Engineer: The target is a DUF2625 family protein from Streptococcus, possibly a single domain of it: MKNILIKFETSNNAIDYRIDNEELLNGDNCEDTFDVNSISEIFGYITINRYLKILGNDPNFGLKWANNIYGNSYDKTSLLVAYDIFGGLFVIKDYQFGGEQIWYFAPDTMNWENLEITYKSFIKWICTDEFSLFYSDFPIEYIYSQSIKIEKDEVLLIYPYLWSKEYKTGVPSINVIPFKELFELNQDIYRQL

The starting binder is a nanobody, numbered sequentially along its chain: QVQLVETGGGLVQAGGSLRLSCATSGFTSDIFLSGWYRQAPGKERELVASIFKGGRTNYADSVKGRFTISRDNAKNTISLEMNSLKPDDTAVYYCNIYLSSDLTDSNWGQGTQVTVSS

Computed backbone of the complex, before any changes:
Amino acid sequence: MKNILIKFETSNNAIDYRIDNEELLNGDNCEDTFDVNSISEIFGYITINRYLKILGNDPNFGLKWANNIYGNSYDKTSLLVAYDIFGGLFVIKDYQFGGEQIWYFAPDTMNWENLEITYKSFIKWICTDEFSLFYSDFPIEYIYSQSIKIEKDEVLLIYPYLWSKEYKTGVPSINVIPFKELFELNQDIYRQL
Amino acid sequence: QVQLVETGGGLVQAGGSLRLSCATSGFTSDIFLSGWYRQAPGKERELVASIFKGGRTNYADSVKGRFTISRDNAKNTISLEMNSLKPDDTAVYYCNIYLSSDLTDSNWGQGTQVTVSS
């Protein structure tokens, strides 16, 4: 696990994390142990570029909390492992039945995308320079210019909605709201489309 | 062995068009991210366009509206349609892929020269 900290420290992405179980971190460092269980036992959370949160063992706002929200509303067989401030969701499809592939719920298209990568590959990917290309169509620079504070379980409600035609013709308004509220809003919209 | 072969380069007048193609082979994994980069003499290699497996694209500001990246999964080819070419577009163009099996290991072609005369 010490190799992961080296990857975080040498990345051009801004990677912030909280270590909640330092004893597990001091074991043998092997990339083959970068599974959900290992990462979520060591870290409370990992945040990438202030817009992506990888869920760990935080007792209030970690993997268990997020999956109570996700599973009760949508899918109990899959595992939500990360979310972004735009309402995007990273989910291991059919995790209970041995599924390994990550799917992304895209809040800018309101569609699910199969990324066809494992959790281990996902953790490696967030460290690469190419990771930020995934978010090139999101209003990252505008959000940074607004001095917005995003804490704990907070995400952004952006209006007009990212998926709407109206989004492209104006300056969006941005409000900080709880993850649960944005998740439920997007789920309601997704069912109507 | 992963192989990428660029074709379609050449000499063209300003305002003209070219279509670059990248044939990929030597792998069984899906392509997660594909891109076209370019390098002019004395300059650093820069991203021109990229496309993710899900269809998300990214373009350098200097080529937006003029260039289009596309992917044909059945033929394992990545294409770059280049319109309204300018002398500043003169460079060696490289295709690049990241396979879903290893997102840290980029794979590059040998490049194809594009020269835009004034």
């Amino acid at each position: 696990m010490k190799n992961i900290l080296i990857k975080f420290e040498t990345s051009n992405n801004a990677i912030d994390y909280r270590i909640d179980n330092e004893e597990l971190l001091n074991g043998d460092n092997c990339e083959d142990t970068f599974d959900v269980n290992s990462i979520s036992e060591i870290f409370g959370y990992i945040t990438i570029n202030r817009y992506l949160k990888i869920l760990g063992n935080d007792p209030n706002f970690g993997l268990k909390w997020a999956n109570n929200i996700y599973g009760n509303s949508y899918d109990k067989t899959s595992l939500l492992v990360a979310y972004d401030i735009f309402g995007g969701l990273f989910v291991i499809k059919d995790y209970q039945f041995g599924g390994e592939q990550i799917w992304y719920f895209a809040p800018d298209t309101m569609n699910w995308e199969n990324l066809e990568i494992t959790y281990k590959s996902f953790i490696k990917w967030i460290c690469t320079d190419e990771f930020s290309l995934f978010y090139s169509d999101f209003p990252i620079e505008y959000i940074y210019s607004q001095s917005i504070k995003i804490e704990k379980d907070e995400v952004l409600l952006i209006y007009p909605y990212l998926w709407s035609k109206e989004y492209k013709t104006g300056v969006p308004s941005i409000n900080v709201i709880p993850f649960k509220e944005l998740f439920e809003l997007n789920q309601d919209i997704y069912r109507q489309l | 062995q992963v192989q990428l072969v660029e074709t379609g380069g050449g000499l063209v007048q300003a305002g003209g068009s070219l279509r670059l193609s990248c044939a990929t082979s030597g792998f069984t994994s899906d392509i997660f991210l594909s891109g076209w980069y370019r390098q002019a003499p004395g300059k650093e290699r820069e991203l021109v366009a990229s496309i993710f497996k899900g269809g998300r694209t990214n373009y350098a500001d200097s080529v937006k509206g003029r260039f289009t990246i596309s992917r044909d999964n059945a033929k394992n080819t990545i294409s770059l349609e280049m319109n309204s070419l300018k002398p500043d577009d003169t460079a060696v163009y490289y295709c690049n892929i990241y396979l879903s099996s290893d997102l840290t290991d980029s794979n590059w072609g040998q490049g194809t020269q594009v020269t835009v005369s004034s």

Where does it sit?

Analyst: On a patch where the target's hydrophobic L115, I117, W125, L133 and F134 lie among charged residues such as E113, E116, K124 and E130. All three CDRs and part of the framework reach it. The structures are models, and every effect on binding is an estimate that no experiment has checked.

Engineer: Call the best design so far the template. What about K53R with G54Y, in the binder's CDR2?

Analyst: A large predicted loss. K53 forms a salt bridge with the target's E116, while G54 has no steady contact. The mutant has no reliable pose. Arginine keeps the charge, and tyrosine may crowd a loop that needs glycine, but the two effects cannot be separated.

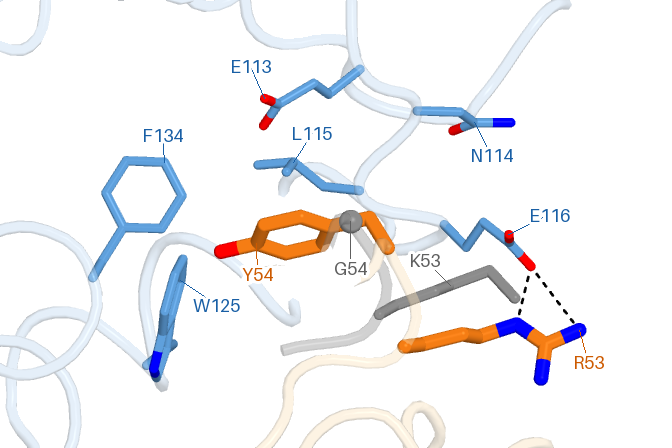
K53R and G54Y near the target's L115 and E116, with old side chains gray, new ones orange and target residues blue. The close-ups each come from a single predicted structure, whose polar contacts are dashed; the discussion ignores those that don't recur across predictions.

Engineer: And L33I, in CDR1?

Analyst: The modelled interface deteriorates sharply. Leucine rests against the target's E130, but with isoleucine the binder's placement becomes uncertain. Branching nearer the backbone may fit poorly here.

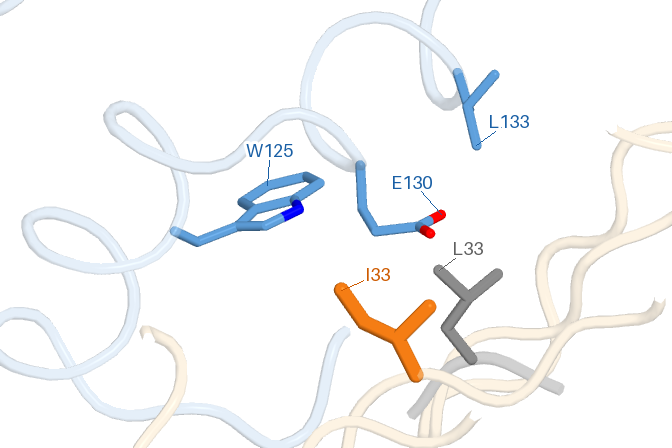
L33I with the target's W125, E130 and L133.

Engineer: What does S100G do in CDR3?

Analyst: Essentially no predicted change, so the template stays. Serine only grazes the target's E116, I117 and S121. Glycine makes a backbone hydrogen bond to S121, while the binder's F32 loses touch with L115.

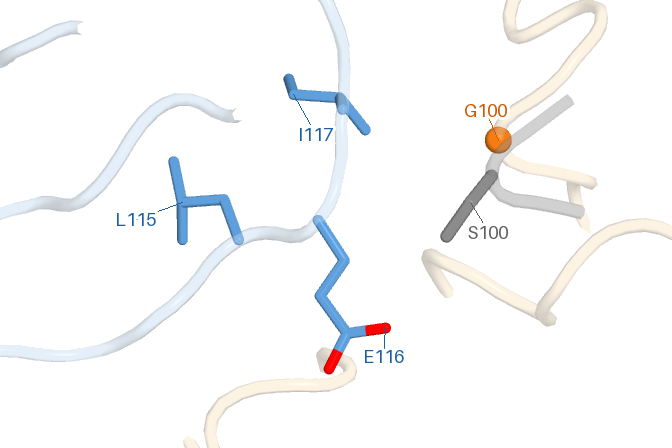
S100G with the target's L115, E116 and I117.

Engineer: How does L33H fare?

Analyst: It gives a predicted loss. Histidine lies against the target's E130 just as leucine does, so the contacts don't explain it. Together with isoleucine, it suggests that leucine's particular shape matters.

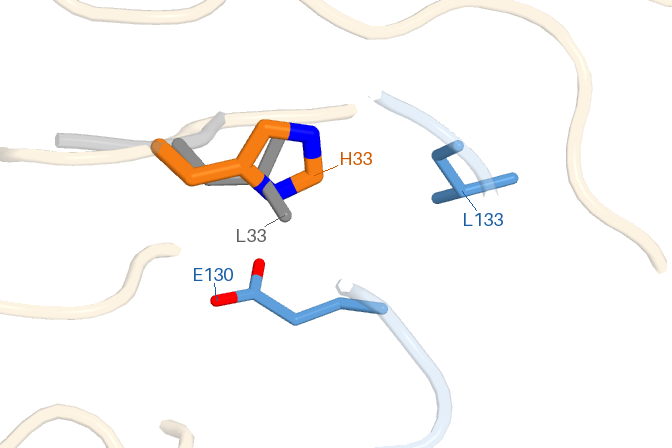
L33H beside the target's E130 and L133.

Engineer: What about T104D, in CDR3?

Analyst: The modelled interface improves, and this mutant becomes the template. Threonine only leans on the target's K124. Aspartate keeps that contact and adds a salt bridge to K7, which probably outweighs its closeness to the negative E31.

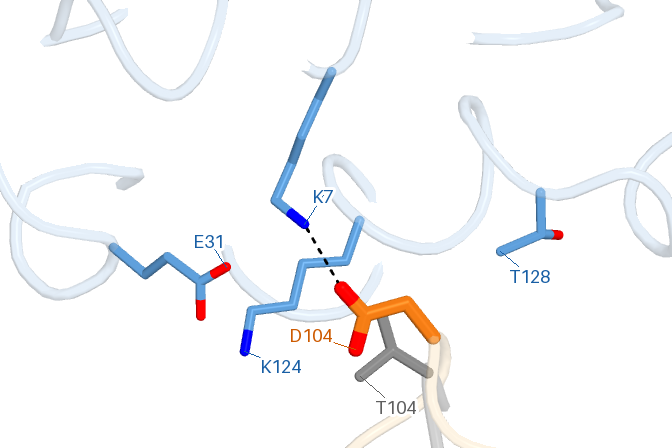
T104D among the target's K7, E31, K124 and T128.

Engineer: Next door, L103R?

Analyst: The predicted loss is large. Leucine nestles against the target's I117, S121 and W125, whereas arginine finds no lasting contact, and the binder's D104 loses its bridge to K7. A long, charged side chain seems ill suited to this largely hydrophobic spot.

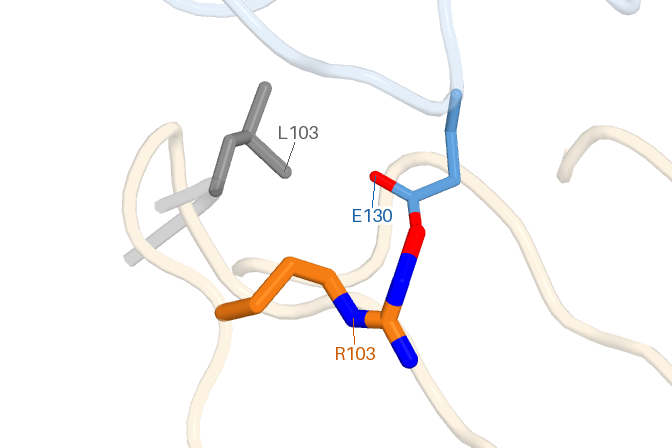
L103R with the target's E130, the old binder overlaid on the new pose.

Engineer: And D104N?

Analyst: The modelled interface deteriorates. The salt bridge to the target's K7 goes, leaving asparagine to brush K7, K124 and T128. The binder's S100 also loses a backbone hydrogen bond that it makes to S121 in the template. Since asparagine is nearly aspartate's shape, charge is the likely difference.

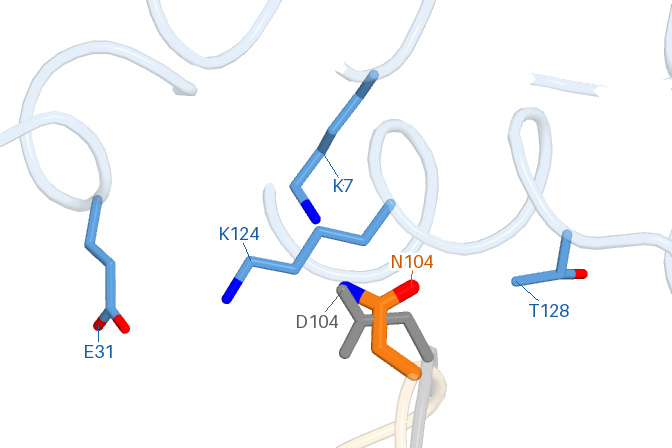
D104N among the target's K7, E31, K124 and T128.

Engineer: What happens with N58K, in CDR2?

Analyst: A predicted loss. Asparagine touches the target's L133 and hydrogen-bonds to S136. Lysine gives up that bond but lies along L133 and F134, bonds to the F134 backbone and forms a salt bridge with D137. These contacts look favorable and leave the loss unexplained.

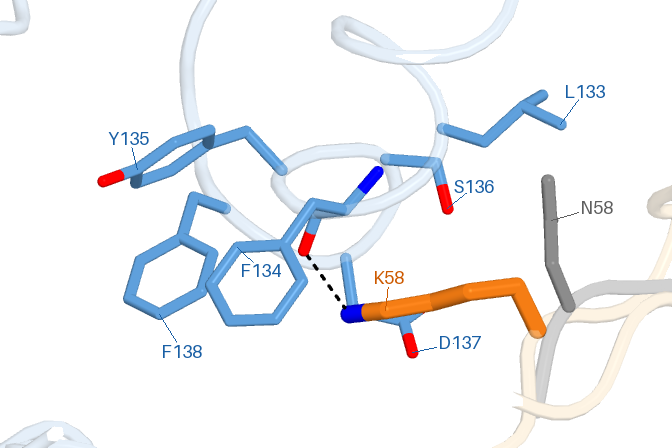
N58K beside the target's L133 through F138.

Engineer: Y98L, in CDR3?

Analyst: The prediction holds level, and the template is unchanged. Tyrosine both touches and hydrogen-bonds to the target's E130, while leucine only touches it. That bond appears dispensable.

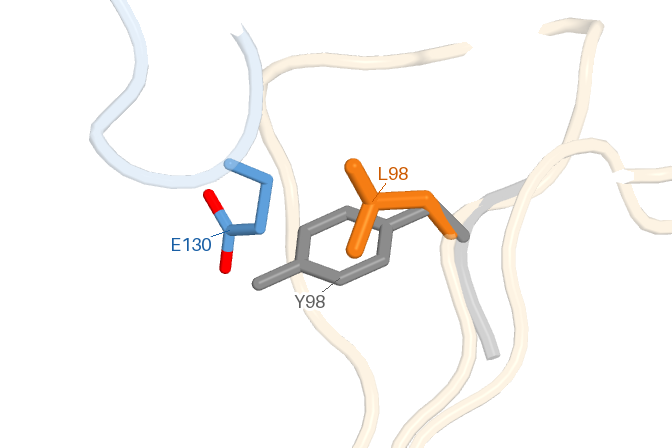
Y98L beside the target's E130.

Engineer: What about N58S and Y98K together?

Analyst: The pair brings a predicted gain, and both mutations join the template. K98 replaces the hydrogen bond to the target's E130 with a salt bridge. S58 keeps the L133 contact and drops the bond to S136, which the backbone of the binder's T57 picks up. The binder's D104 also no longer sits close to E31. The charge pairing is a plausible cause, but neither mutation appears alone, so neither can take the credit.

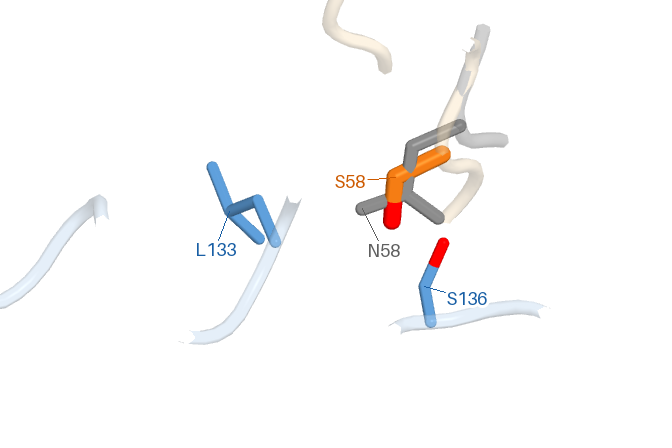
N58S with the target's L133 and S136.

Engineer: And F52Y in CDR2, combined with D104Q?

Analyst: Here the modelled interface deteriorates. Tyrosine retains phenylalanine's contacts with the target's W125, L133 and F134, adding hydrogen bonds to W125 and the E130 backbone. Glutamine still touches K124 but loses the K7 salt bridge, and the binder's S100 loses its bond to S121. That resembles D104N, so the missing charge may be responsible, though tyrosine's own effect is unknown.

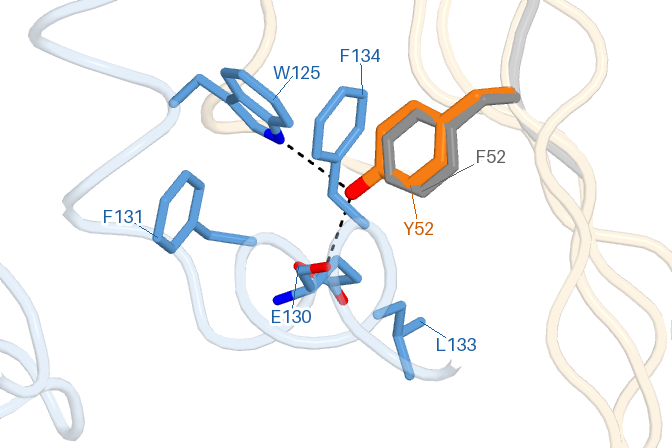
F52Y among the target's W125, E130, F131, L133 and F134.

Engineer: How about F32Y, in CDR1?

Analyst: It produces a large predicted loss. Phenylalanine sits on the target's I117 and W125. Tyrosine reaches L115 as well, but the bond from the binder's S100 to S121 disappears. Perhaps the hydroxyl is awkward among these hydrophobic residues, although the contacts hardly account for so steep a drop.

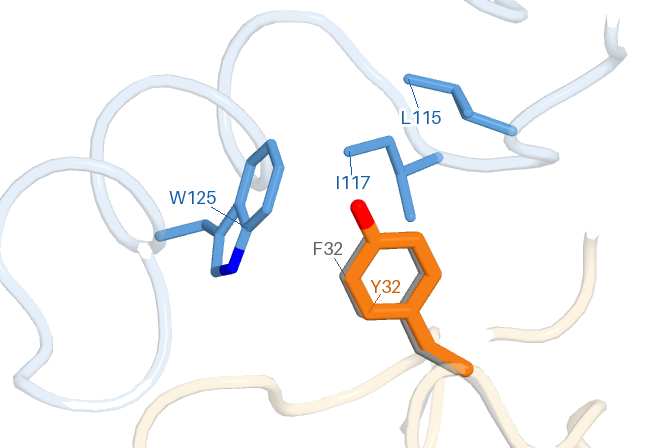
F32Y with the target's L115, I117 and W125.

Engineer: And F32M?

Analyst: A predicted loss, though methionine keeps both the I117 and W125 contacts on the target. Elsewhere, the binder's K53 trades its E116 salt bridge for a bond to that residue's backbone, T57 loses S136, K64 gains a bridge to D137, and L103 meets K124. No single cause stands out.

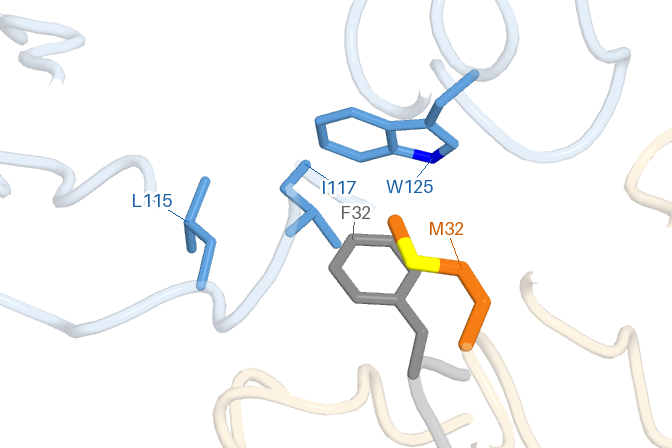
F32M with the target's L115, I117 and W125.

Engineer: What does F32D do?

Analyst: The modelled interface improves, making this the new template. Aspartate leaves the target's W125, still touches I117 and hydrogen-bonds to S121. The whole pose shifts: the binder's L47 gains contact with D129 and E130, S50 meets E130, and D30 moves away from the like-charged E116. In exchange, F52 loses L133 and K53 loses its salt bridge. The gain may come from this reseating as much as from the new bond.

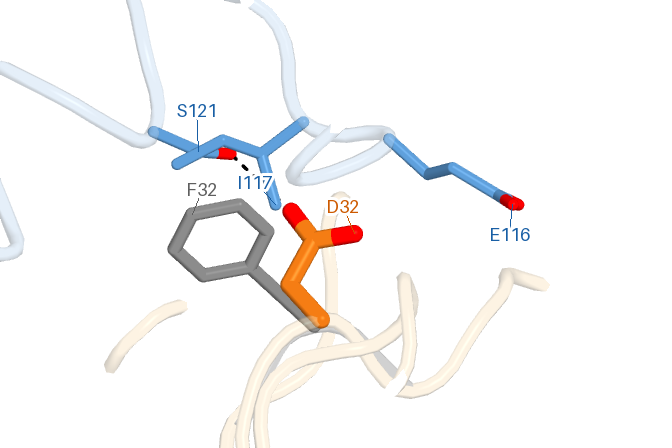
F32D with the target's E116, I117 and S121, the old binder overlaid on the new pose.

Engineer: Y59M, in CDR2?

Analyst: The predicted result is about even, so tyrosine stays. Its backbone hydrogen-bonds to the target's S136, whereas methionine only skims L133 and S136. That bond seems to contribute little.

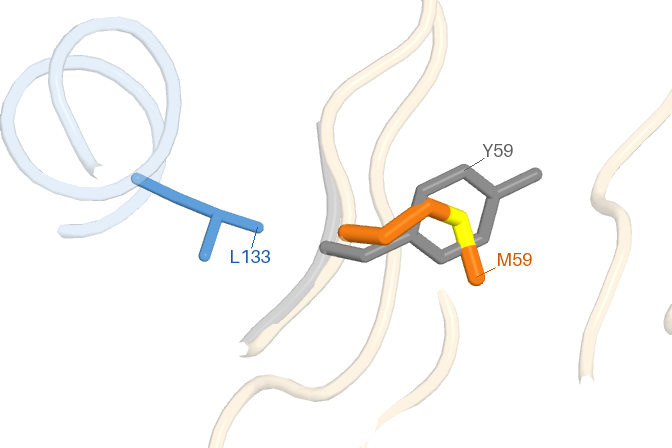
Y59M near the target's L133.

Engineer: And S50T, also in CDR2?

Analyst: No appreciable predicted change, and serine stays. Both residues lie against the target's E130, so the extra methyl seems tolerated. The binder's Y37 gains packing on E130, L47 loses D129, and D61 moves away from the like-charged D137.

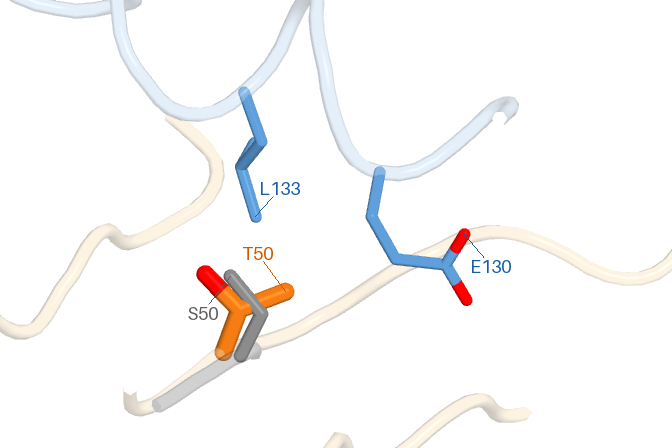
S50T beside the target's E130 and L133.

Engineer: Which design comes out best overall?

Analyst: The one carrying F32D, N58S, Y98K and T104D, a large predicted gain over the start with a confidently modelled interface: QVQLVETGGGLVQAGGSLRLSCATSGFTSDIDLSGWYRQAPGKERELVASIFKGGRTSYADSVKGRFTISRDNAKNTISLEMNSLKPDDTAVYYCNIKLSSDLDDSNWGQGTQVTVSS

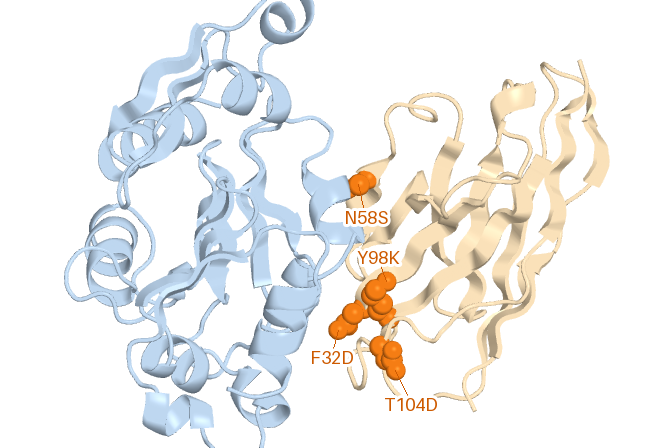
The final complex, with the target pale blue, the binder pale orange and side chains that differ from the start as orange spheres.

Engineer: So what does this target want from a binder?

Analyst: The predictions favor hydrophobic contact ringed by polar partners. In the final pose, the binder's aromatic F52 covers the target's L115, I117, W125 and F134, and L47 reaches L133. The target's acids take positive side chains: the binder's R56 pairs with E113, K98 with E130 and K64 with D137.

On the binder, the models prefer leucine at 33 and 103, a short aspartate at 32 bonding to the target's S121, and serine at 58 alongside lysine at 98. Aspartate at 104 is favored in the earlier pose, although its bridge to the target's K7 is absent from the final one. Positions 50, 59 and 100 tolerate the mutations tried.

The predictions argue against isoleucine or histidine at 33, tyrosine or methionine at 32, lysine at 58, arginine at 103, asparagine at 104, and the pairs K53R with G54Y and F52Y with D104Q. Extra contacts alone do not reliably bring a predicted gain.